The target is an N-acetyltransferase from Halolactibacillus, and the binder is a helical minibinder of 80 residues.

Target sequence: MDIIKATTHKEREDAFSVREAVFINEQGVDASIERDALDDTATHIIGYINQSPVACLRFTSYSQAAKVQRMAVIKAHREEGLGKKLMLEAEVHMKQAGFTKSILHAQTHAAGFYQQLGYTKVSKPFLEANIAHVAMEKNL

Starting binder: SARERFERVILRLARALERRGQLEALVSRLMQFDIPETRRLGEAVRRGDIEGFAREYAEMLFGDDPEENAELERQMEASL

Here is the predicted structure of the unmutated complex.
């Protein structure tokens, strides 16, 4: 998988196409809320296989930390370790941008995936948009 | 029991979200990691089995720490 930071309109649209496939088409998230204003200022990381976009995430500045959101892998390529590869490459870009910490809100049932990547829980479980989450962080 | 009380709060939350047209969106966000438990949540909602949804979601969330369970319960109640 070739992983890049989006620098062109086309590459940003590729990230949105992965989010459309996963969140809108597969999971039924309302298209009107899936994109938001943070997309205009976020750094978008995209993974390609054979020039086709298959994975993405975004990160935004939160103090000296990078906050990760919108992590997605298309269904056909799940369980191939692509989410791990995407996260590790995104951390390289976070370091290059000067961030010293990566933070995220994980759904509690998915915390194990991030723990295997070196994230640690830093909050008790909390409700966010009616789903139980836990804050997690990793020093970069 | 504490587990049964926890499930009843989830049921109340699920019915409120259903009335607002937001329950299917919640389930879609839970399915991000495509595991058997979240697939069963989606199936329950699609067939209109809100009690089955509440039971399955309570099973996913109810843990070994009573204080954490009680705090989540309070937050769910506050969102009603």
């Amino acid at each position: 998988m070739d992983i890049i930071k989006a620098t062109t309109h086309k590459e940003r649209e590729d990230a949105f196409s992965v989010r459309e496939a996963v969140f809108i088409n597969e999971q039924g998230v309302d298209a009107s809320i899936e994109r938001d204003a943070l997309d205009d200022t976020a750094t978008h990381i995209i993974g390609y296989i054979n020039q086709s976009p298959v994975a993405c995430l975004r990160f935004t500045s939160y103090s000296q930390a990078a906050k990760v959101q919108r992590m997605a892998v298309i269904k056909a390529h799940r369980e191939e370790g692509l989410g791990k590869k995407l996260m590790l490459e995104a951390e390289v870009h976070m370091k290059q941008a000067g961030f010293t910490k990566s933070i995220l809100h994980a759904q509690t049932h998915a915390a194990g995936f991030y723990q295997q990547l070196g994230y640690t829980k830093v909050s008790k479980p909390f409700l966010e948009a009616n789903i139980a989450h836990v804050a997690m962080e990793k020093n970069l | 029991s504490a587990r049964e009380r926890f499930e009843r709060v989830i049921l109340r939350l699920a019915r409120a979200l259903e009335r607002r047209g937001q329950l299917e969106a919640l389930v879609s966000r839970l399915m991000q990691f495509d595991i058997p438990e979240t697939r069963r949540l989606g199936e329950a909602v699609r067939r209109g089995d809100i009690e089955g949804f509440a039971r399955e979601y309570a099973e996913m969330l109810f843990g070994d720490d009573p204080e954490e369970n009680a705090e989540l319960e309070r937050q769910m109640e506050a969102s009603l």

In the starting complex, binder helix 2 and the following loop lie against target M71, Q107, H109 and their neighbors, while helices 4 and 5 meet the target stretch from P125 to A132. All structures and binding effects are computed, and none has been tested experimentally. Mutations always refer to the binder, and each candidate is built on and compared with the best design so far.

## Candidate 1: R29→F + E68→Q

Binder R29 hydrogen bonds to target Q107 and A129 and rests on I131, while binder E68 lies against target P125. For binding to the target, the pair is predicted to be inconsequential and is not kept. F29 turns to target V22, F23 and Q27, and Q68 bonds to the target P125 backbone. These gains may offset the loss of the arginine's hydrogen bonds.

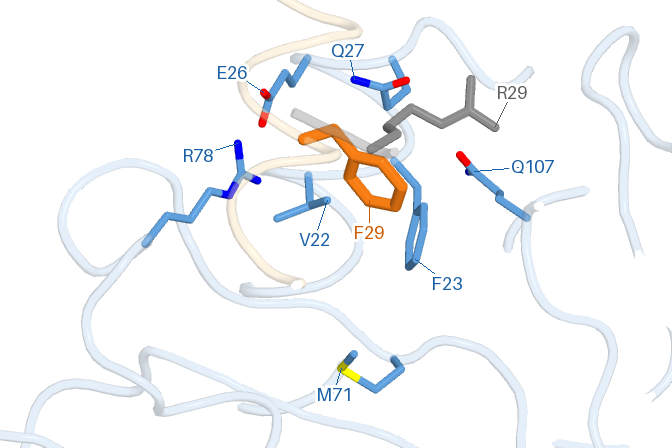
R29→F near target V22, F23, Q27 and Q107, with the old binder laid onto the new pose; close-ups show old side chains in gray, new ones in orange and target residues in blue. The close-ups each come from a single predicted structure, whose polar contacts are dashed; the description keeps to bonds found in a majority of the models.

## Candidate 2: Q32→Y

Binder Q32 hydrogen bonds to the backbone of target M71. Given Q32→Y, the model expects improved binding, and the mutation is carried forward. Y32 sits against target V22 and R78 and bonds to the V73 backbone. Tyrosine probably suits this spot because its ring adds packing while its hydroxyl still offers a polar contact.

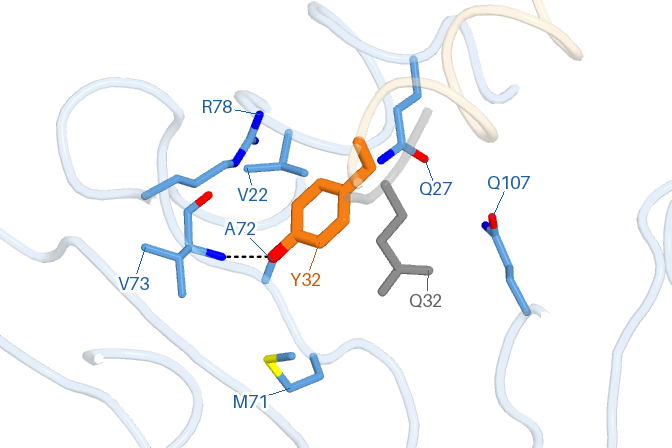
Q32→Y among target V22, M71, V73 and R78.

## Candidate 3: L30→K + L61→F

Binder L30 rests on target I131 and bonds through its backbone to H109, and binder L61 touches target A132. In this binder, the pair sharply reduces predicted binding and is discarded. No reliable complex emerges. A charge beside target I131 or a bulky ring at A132 could be responsible.

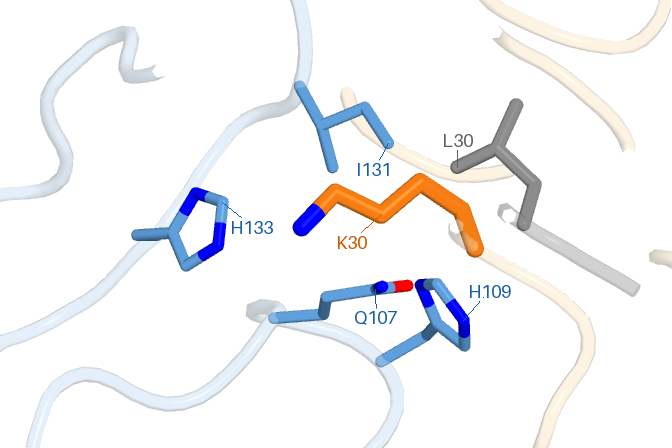
L30→K near target H109 and I131, with the variant laid onto the earlier design's pose.

## Candidate 4: S28→Y + R29→E

Binder S28 grazes target E26 and Q27, while binder R29 contacts target Q27, Q107, A129 and I131. For modeled binding, the pair is harmful and is dropped. Y28 reaches target F23, V29 and R70, but E29 lacks the hydrogen bond to A129. Binder L30 and Y32 also lose their bonds to target H109 and V73, suggesting that helix 2 settles less favorably.

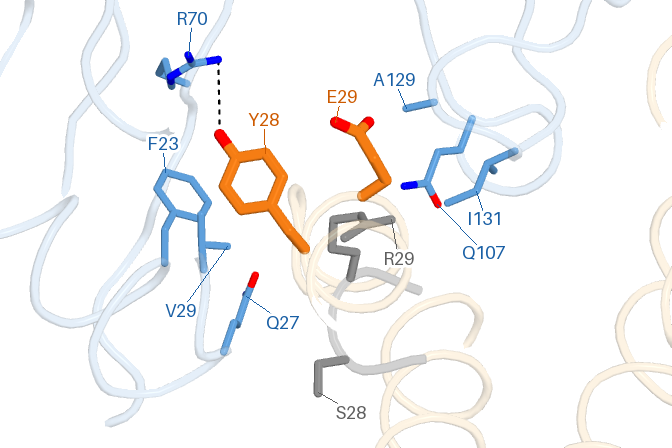
S28→Y + R29→E with target F23, V29, R70, Q107, A129 and I131.

## Candidate 5: Y57→F

Binder Y57 makes only glancing contact with target N130, I131 and A132. Given Y57→F, the model expects greatly diminished binding, so tyrosine stays. The variant has no dependable pose. Since only a hydroxyl is removed, that group appears important, although the light contacts do not explain so large an effect.

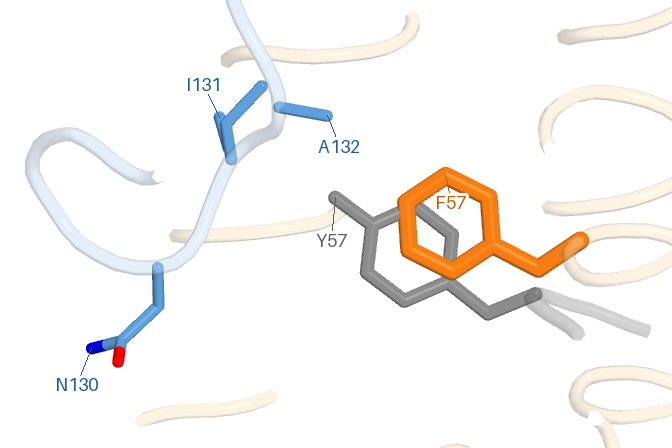
Y57→F beside target N130, I131 and A132.

## Candidate 6: E67→Y

Binder E67 forms a salt bridge with target K124. In this binder, E67→Y reduces predicted binding and is not retained. Y67 lies against the lysine but cannot pair with its charge, which may account for the loss in this particular design.

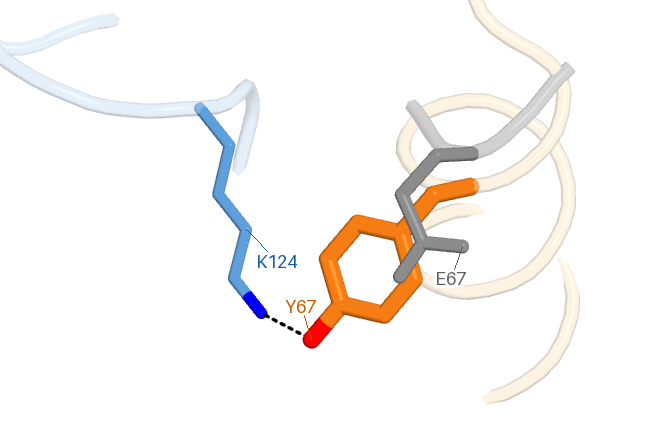
E67→Y next to target K124.

## Candidate 7: L26→F

Binder L26 rests on target N130 and I131. For binding to the target, L26→F is computed to be inconsequential, and leucine remains. F26 meets the same residues, so the ring seems to add little. Elsewhere, binder D34 gains backbone partners in target E79 and G81, while binder Y32 loses its hold on target V73 and R78.

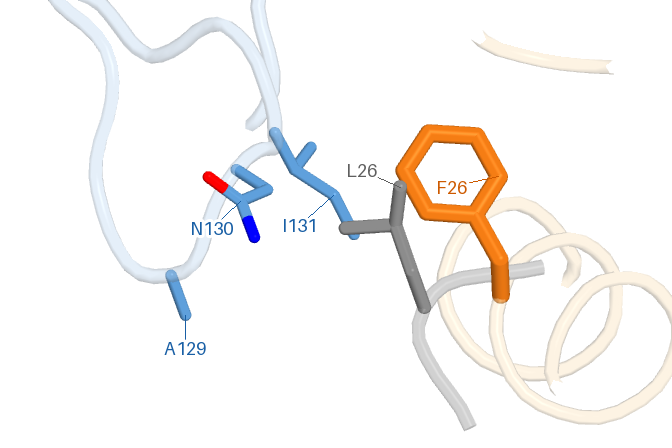
L26→F against target N130 and I131.

## Candidate 8: F33→W + L72→I

Binder F33 now touches target Q107, H109 and A110, and binder L72 touches target F126 and A132. Given the pair, the model expects essentially unaltered binding, and neither is adopted. W33 moves among target M71, A72, V73, G83 and F113 and bonds to Y114, while I72 trades target F126 for P125. Binder Y32 loses its bond to target V73, so gains and losses may cancel.

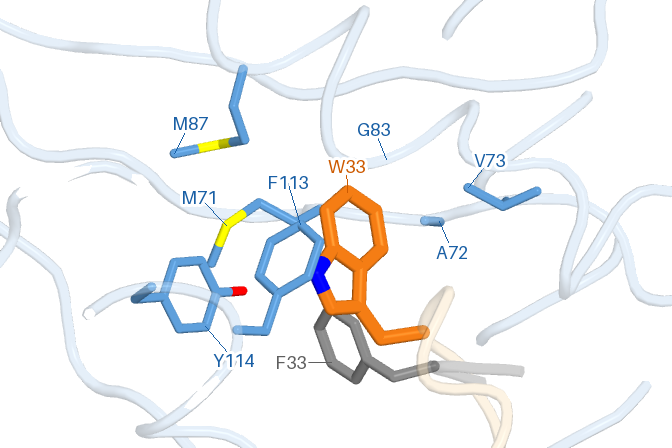
F33→W among target M71, V73, F113 and Y114, with the old binder laid onto the new pose.

## Candidate 9: L26→F + L30→R + M60→T

Binder L26 contacts target N130 and I131, binder L30 contacts target H109 and I131, and binder M60 leans on target H109. In this binder, the combination severely reduces predicted binding and is rejected. The model cannot place the variant with any certainty. Because L26→F is tolerated alone, suspicion falls on the charge at position 30 or the shorter side chain at 60.

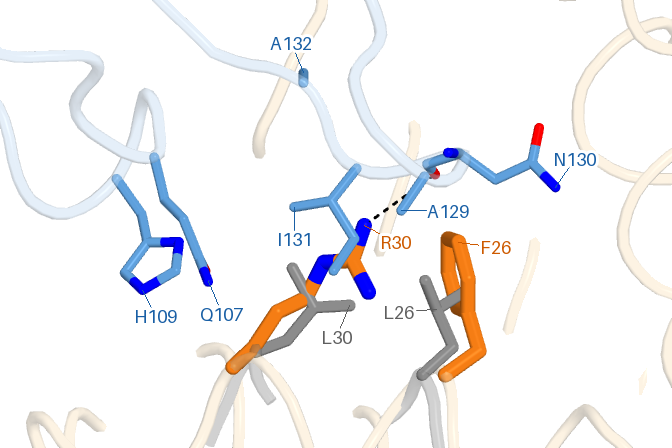
L26→F + L30→R near target H109, N130 and I131.

## Candidate 10: L26→T + S28→A

Binder L26 lies on target N130 and I131, and binder S28 brushes target E26 and Q27. For modeled binding, the pair is beneficial and is carried forward. T26 keeps the contact with target I131, A28 stays peripheral, and binder Y57 gains a hydrogen bond to the target A132 backbone. The smaller side chains may let the binder seat better, and alanine favors a helix, but their contributions cannot be separated.

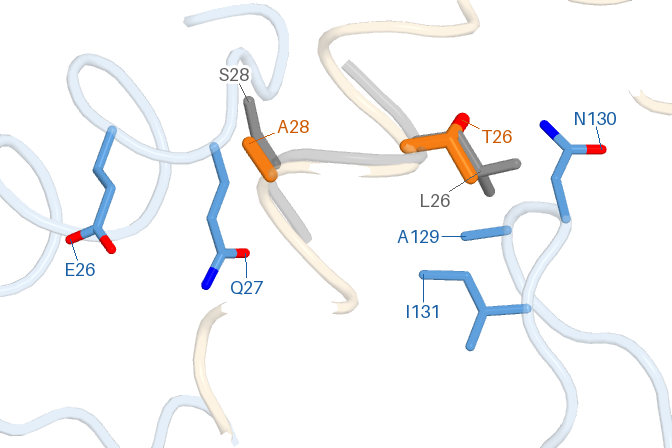
L26→T + S28→A with target E26, Q27, N130 and I131.

## Candidate 11: L13→F + A25→T

Binder L13 only skims target L127 and N130, as binder A25 does target Q27 and G28. Given the pair, the model expects greatly improved binding, and both are kept. F13 packs against target L127 and N130, while T25 remains in light contact. The ring plausibly fills space that leucine leaves open, though neither mutation is tested alone.

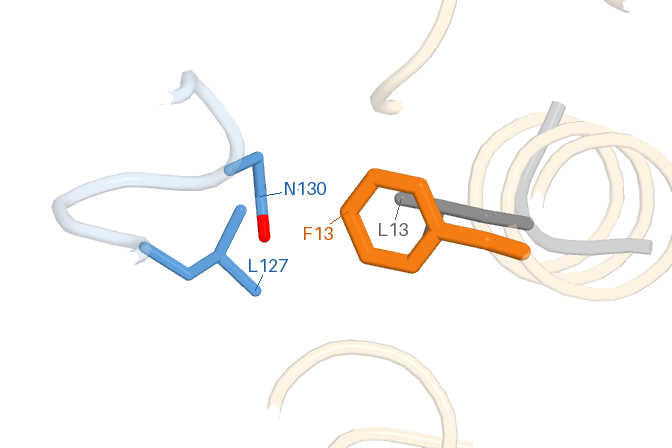
L13→F against target L127 and N130.

## Candidate 12: L30→W + Y32→V + E71→W

Binder L30 contacts target H109 and I131, binder Y32 engages target V22, V73 and R78, and binder E71 grazes target P125. In this binder, the combination drastically reduces predicted binding and is discarded. No credible pose results. Valine lacks the reach and hydroxyl of tyrosine, and tryptophan may crowd position 30, but the cause is unresolved.

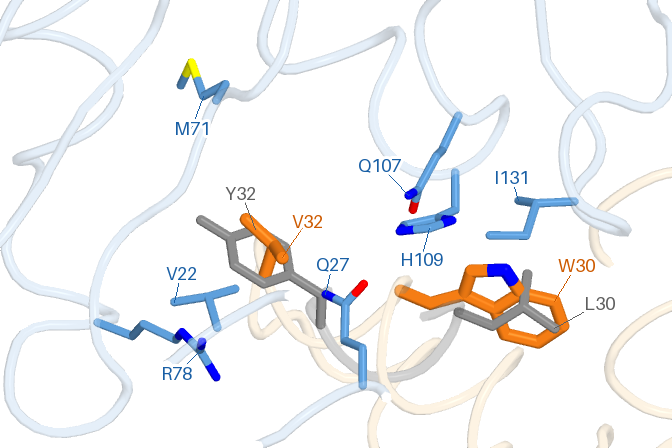
L30→W + Y32→V near target V22, R78, H109 and I131.

## Candidate 13: L30→I + F33→W + L41→I

Binder L30 sits against target H109 and I131, binder F33 touches target Q107, H109 and A110, and binder L41 has no consistent target contact. For binding to the target, the combination is predicted to be beneficial and is carried forward. I30 preserves the leucine's contacts, I41 stays off the interface, and W33 spans target M71, H109, A110, F113 and Y114. Binder Q22 and T25 gain hydrogen bonds to target N130 and G28, respectively. The broad indole may help, but it brings no net gain in candidate 8, so any benefit seems to depend on its surroundings.

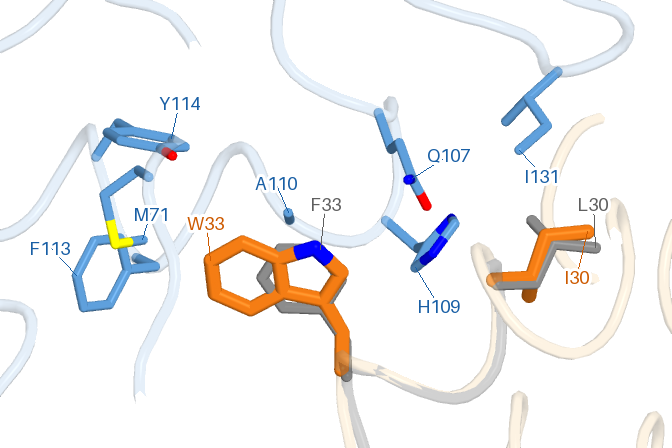
L30→I + F33→W with target M71, H109, A110, F113, Y114 and I131.

## Candidate 14: L61→M

Binder L61 rests on target A132. Given L61→M, the model expects greatly diminished binding, so leucine stays. M61 only brushes target T108 and A132, and the new hydrogen bonds from binder Q22 and T25 disappear. A flexible, unbranched chain may support the pose less well than a branched one.

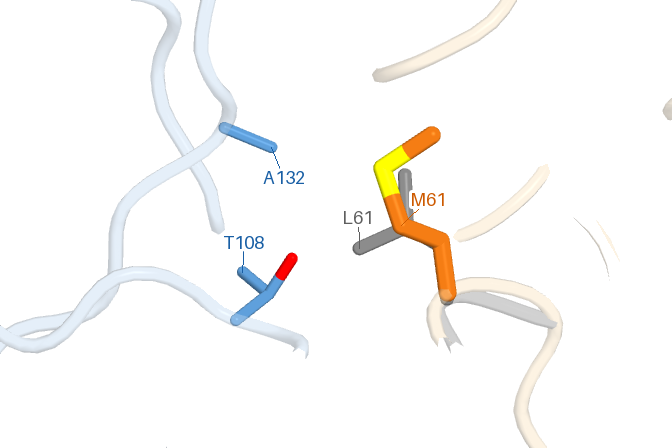
L61→M near target T108 and A132, with the old binder laid onto the new pose.

## Candidate 15: L61→I + E68→K

Binder L61 contacts target A132, and binder E68 lies along target K124 and P125. In this binder, the pair does not appreciably alter predicted binding and is not kept. Both new residues retain these contacts. Isoleucine appears to supply the branched shape that methionine lacks, and the charge at position 68 seems to matter little.

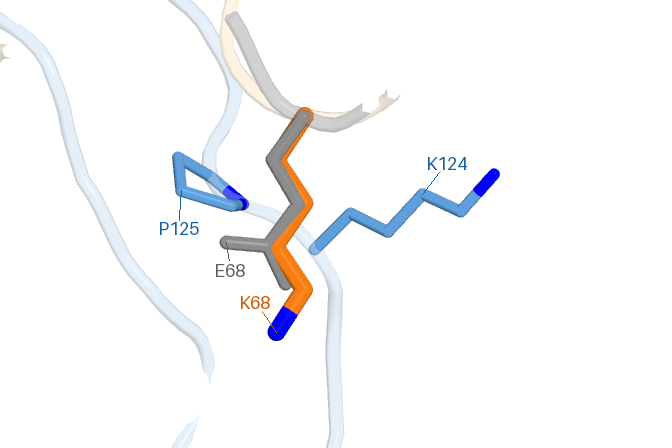
E68→K beside target K124 and P125.

## Candidate 16: W33→I + L72→F

Binder W33 covers target M71, H109, A110, F113 and Y114, and binder L72 meets target P125, F126 and A132. For modeled binding, the pair is very harmful and is dropped. I33 reaches only target H109 and A110, F72 shifts from target P125 to L127, and the salt bridge to target K124 is lost. An underfilled site around position 33 is a likely contributor, though F72 may share responsibility.

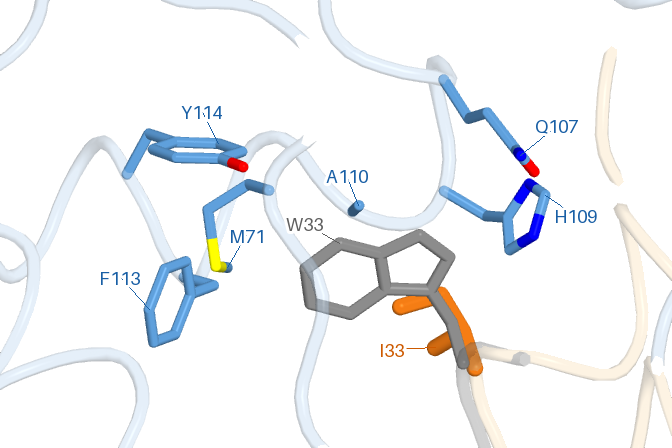
W33→I with target M71, H109, A110, F113 and Y114.

## Candidate 17: Y32→R + Y57→I

Binder Y32 packs against target V22, A72 and R78 and bonds to the V73 backbone, while binder Y57 bonds to the target A132 backbone. Given the pair, the model expects much diminished binding, and both tyrosines stay. R32 makes only a hydrogen bond to the target M71 backbone, and I57 has no lasting contact. Either loss could matter, and arginine also brings a like charge near target R78.

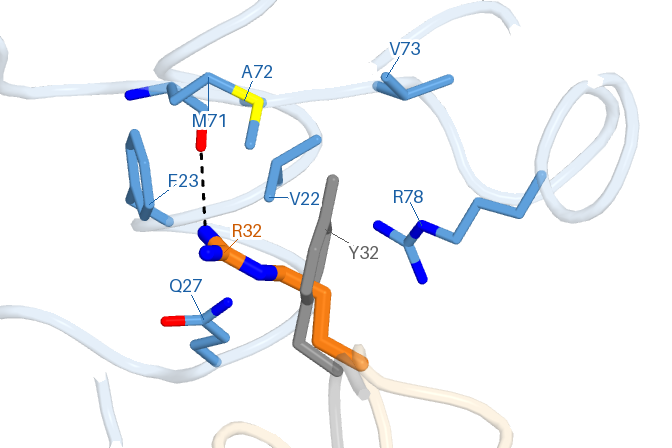
Y32→R among target V22, M71, A72, V73 and R78.

## Candidate 18: E67→Y

Binder E67 still forms its salt bridge with target K124. In this binder, E67→Y leaves predicted binding about the same and is not adopted. Y67 scarcely reaches the lysine. The same mutation is unfavorable in candidate 6, so the interface built since then may rely less on this charge pair.

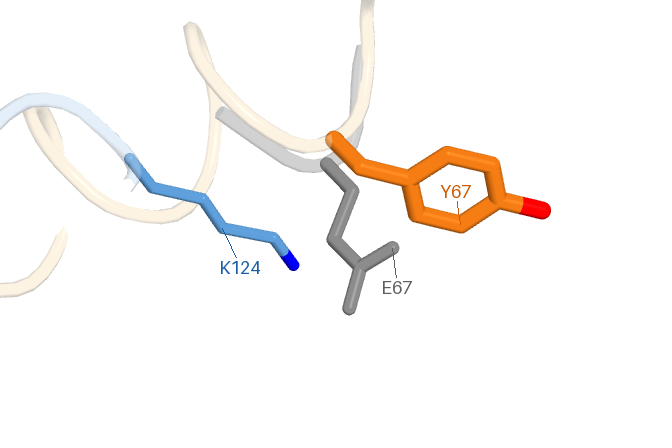
E67→Y near target K124.

## Candidate 19: L17→I + R29→N + Q75→R

Binder L17 touches target N130, and binder R29 contacts target Q27, Q107, A129 and I131. Binder Q75 lies on target F126 and L127 and bonds to the L127 backbone. For binding to the target, the combination is predicted to be very harmful and is rejected. I17 keeps its contact, but N29 and R75 lose the backbone bonds to target A129 and L127, respectively. Together these losses may loosen the grip on that stretch, although candidate 1 tolerates losing the A129 bond.

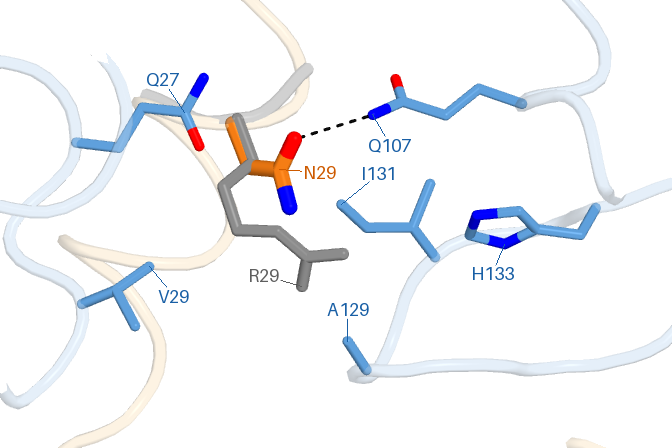
R29→N with target Q27, Q107, A129 and I131.

## The final design

Candidate 13 is the best design overall, with far better predicted binding than the start and a well-defined modeled interface. It carries L13→F + A25→T + L26→T + S28→A + L30→I + Q32→Y + F33→W + L41→I.

Final binder: SARERFERVILRFARALERRGQLETTVARIMYWDIPETRRIGEAVRRGDIEGFAREYAEMLFGDDPEENAELERQMEASL

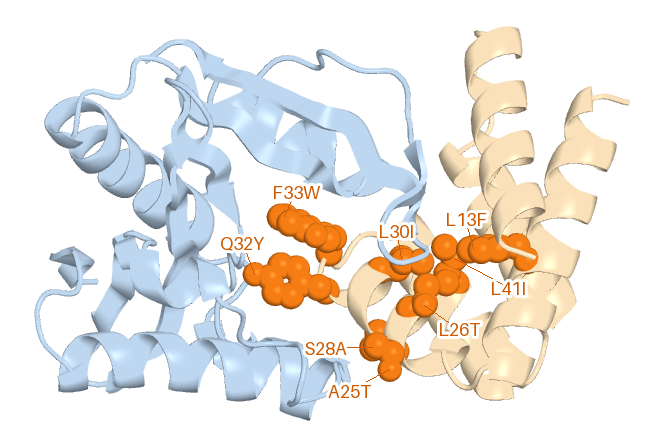
The final complex, with the target in pale blue, the binder in pale orange and side chains that differ from the start as orange spheres.

## What the target wants

The predictions favor aromatic side chains where the target offers room. Binder position 32 suits tyrosine, which packs against target V22 and R78 while bonding to the V73 backbone. Position 33 suits a large ring against target M71, F113 and Y114, and phenylalanine at 13, against target L127 and N130, is part of the largest predicted gain.

Branched aliphatic residues are favored at binder position 30, beside target H109 and I131, and at 61, on target A132. Small residues serve at 26 and 28. The favored design also bonds to the target backbone at L127, A129 and A132 through binder Q75, R29 and Y57. Binder position 68 is tolerant, and the value of the salt bridge from binder E67 depends on the design.

The clearest changes to avoid are removing the hydroxyl at binder position 57 and placing methionine at 61, each predicted to be very costly alone. Charged or bulky residues at 30, valine or arginine at 32, and isoleucine at 33 also appear unfavorable, although they are seen only alongside other mutations.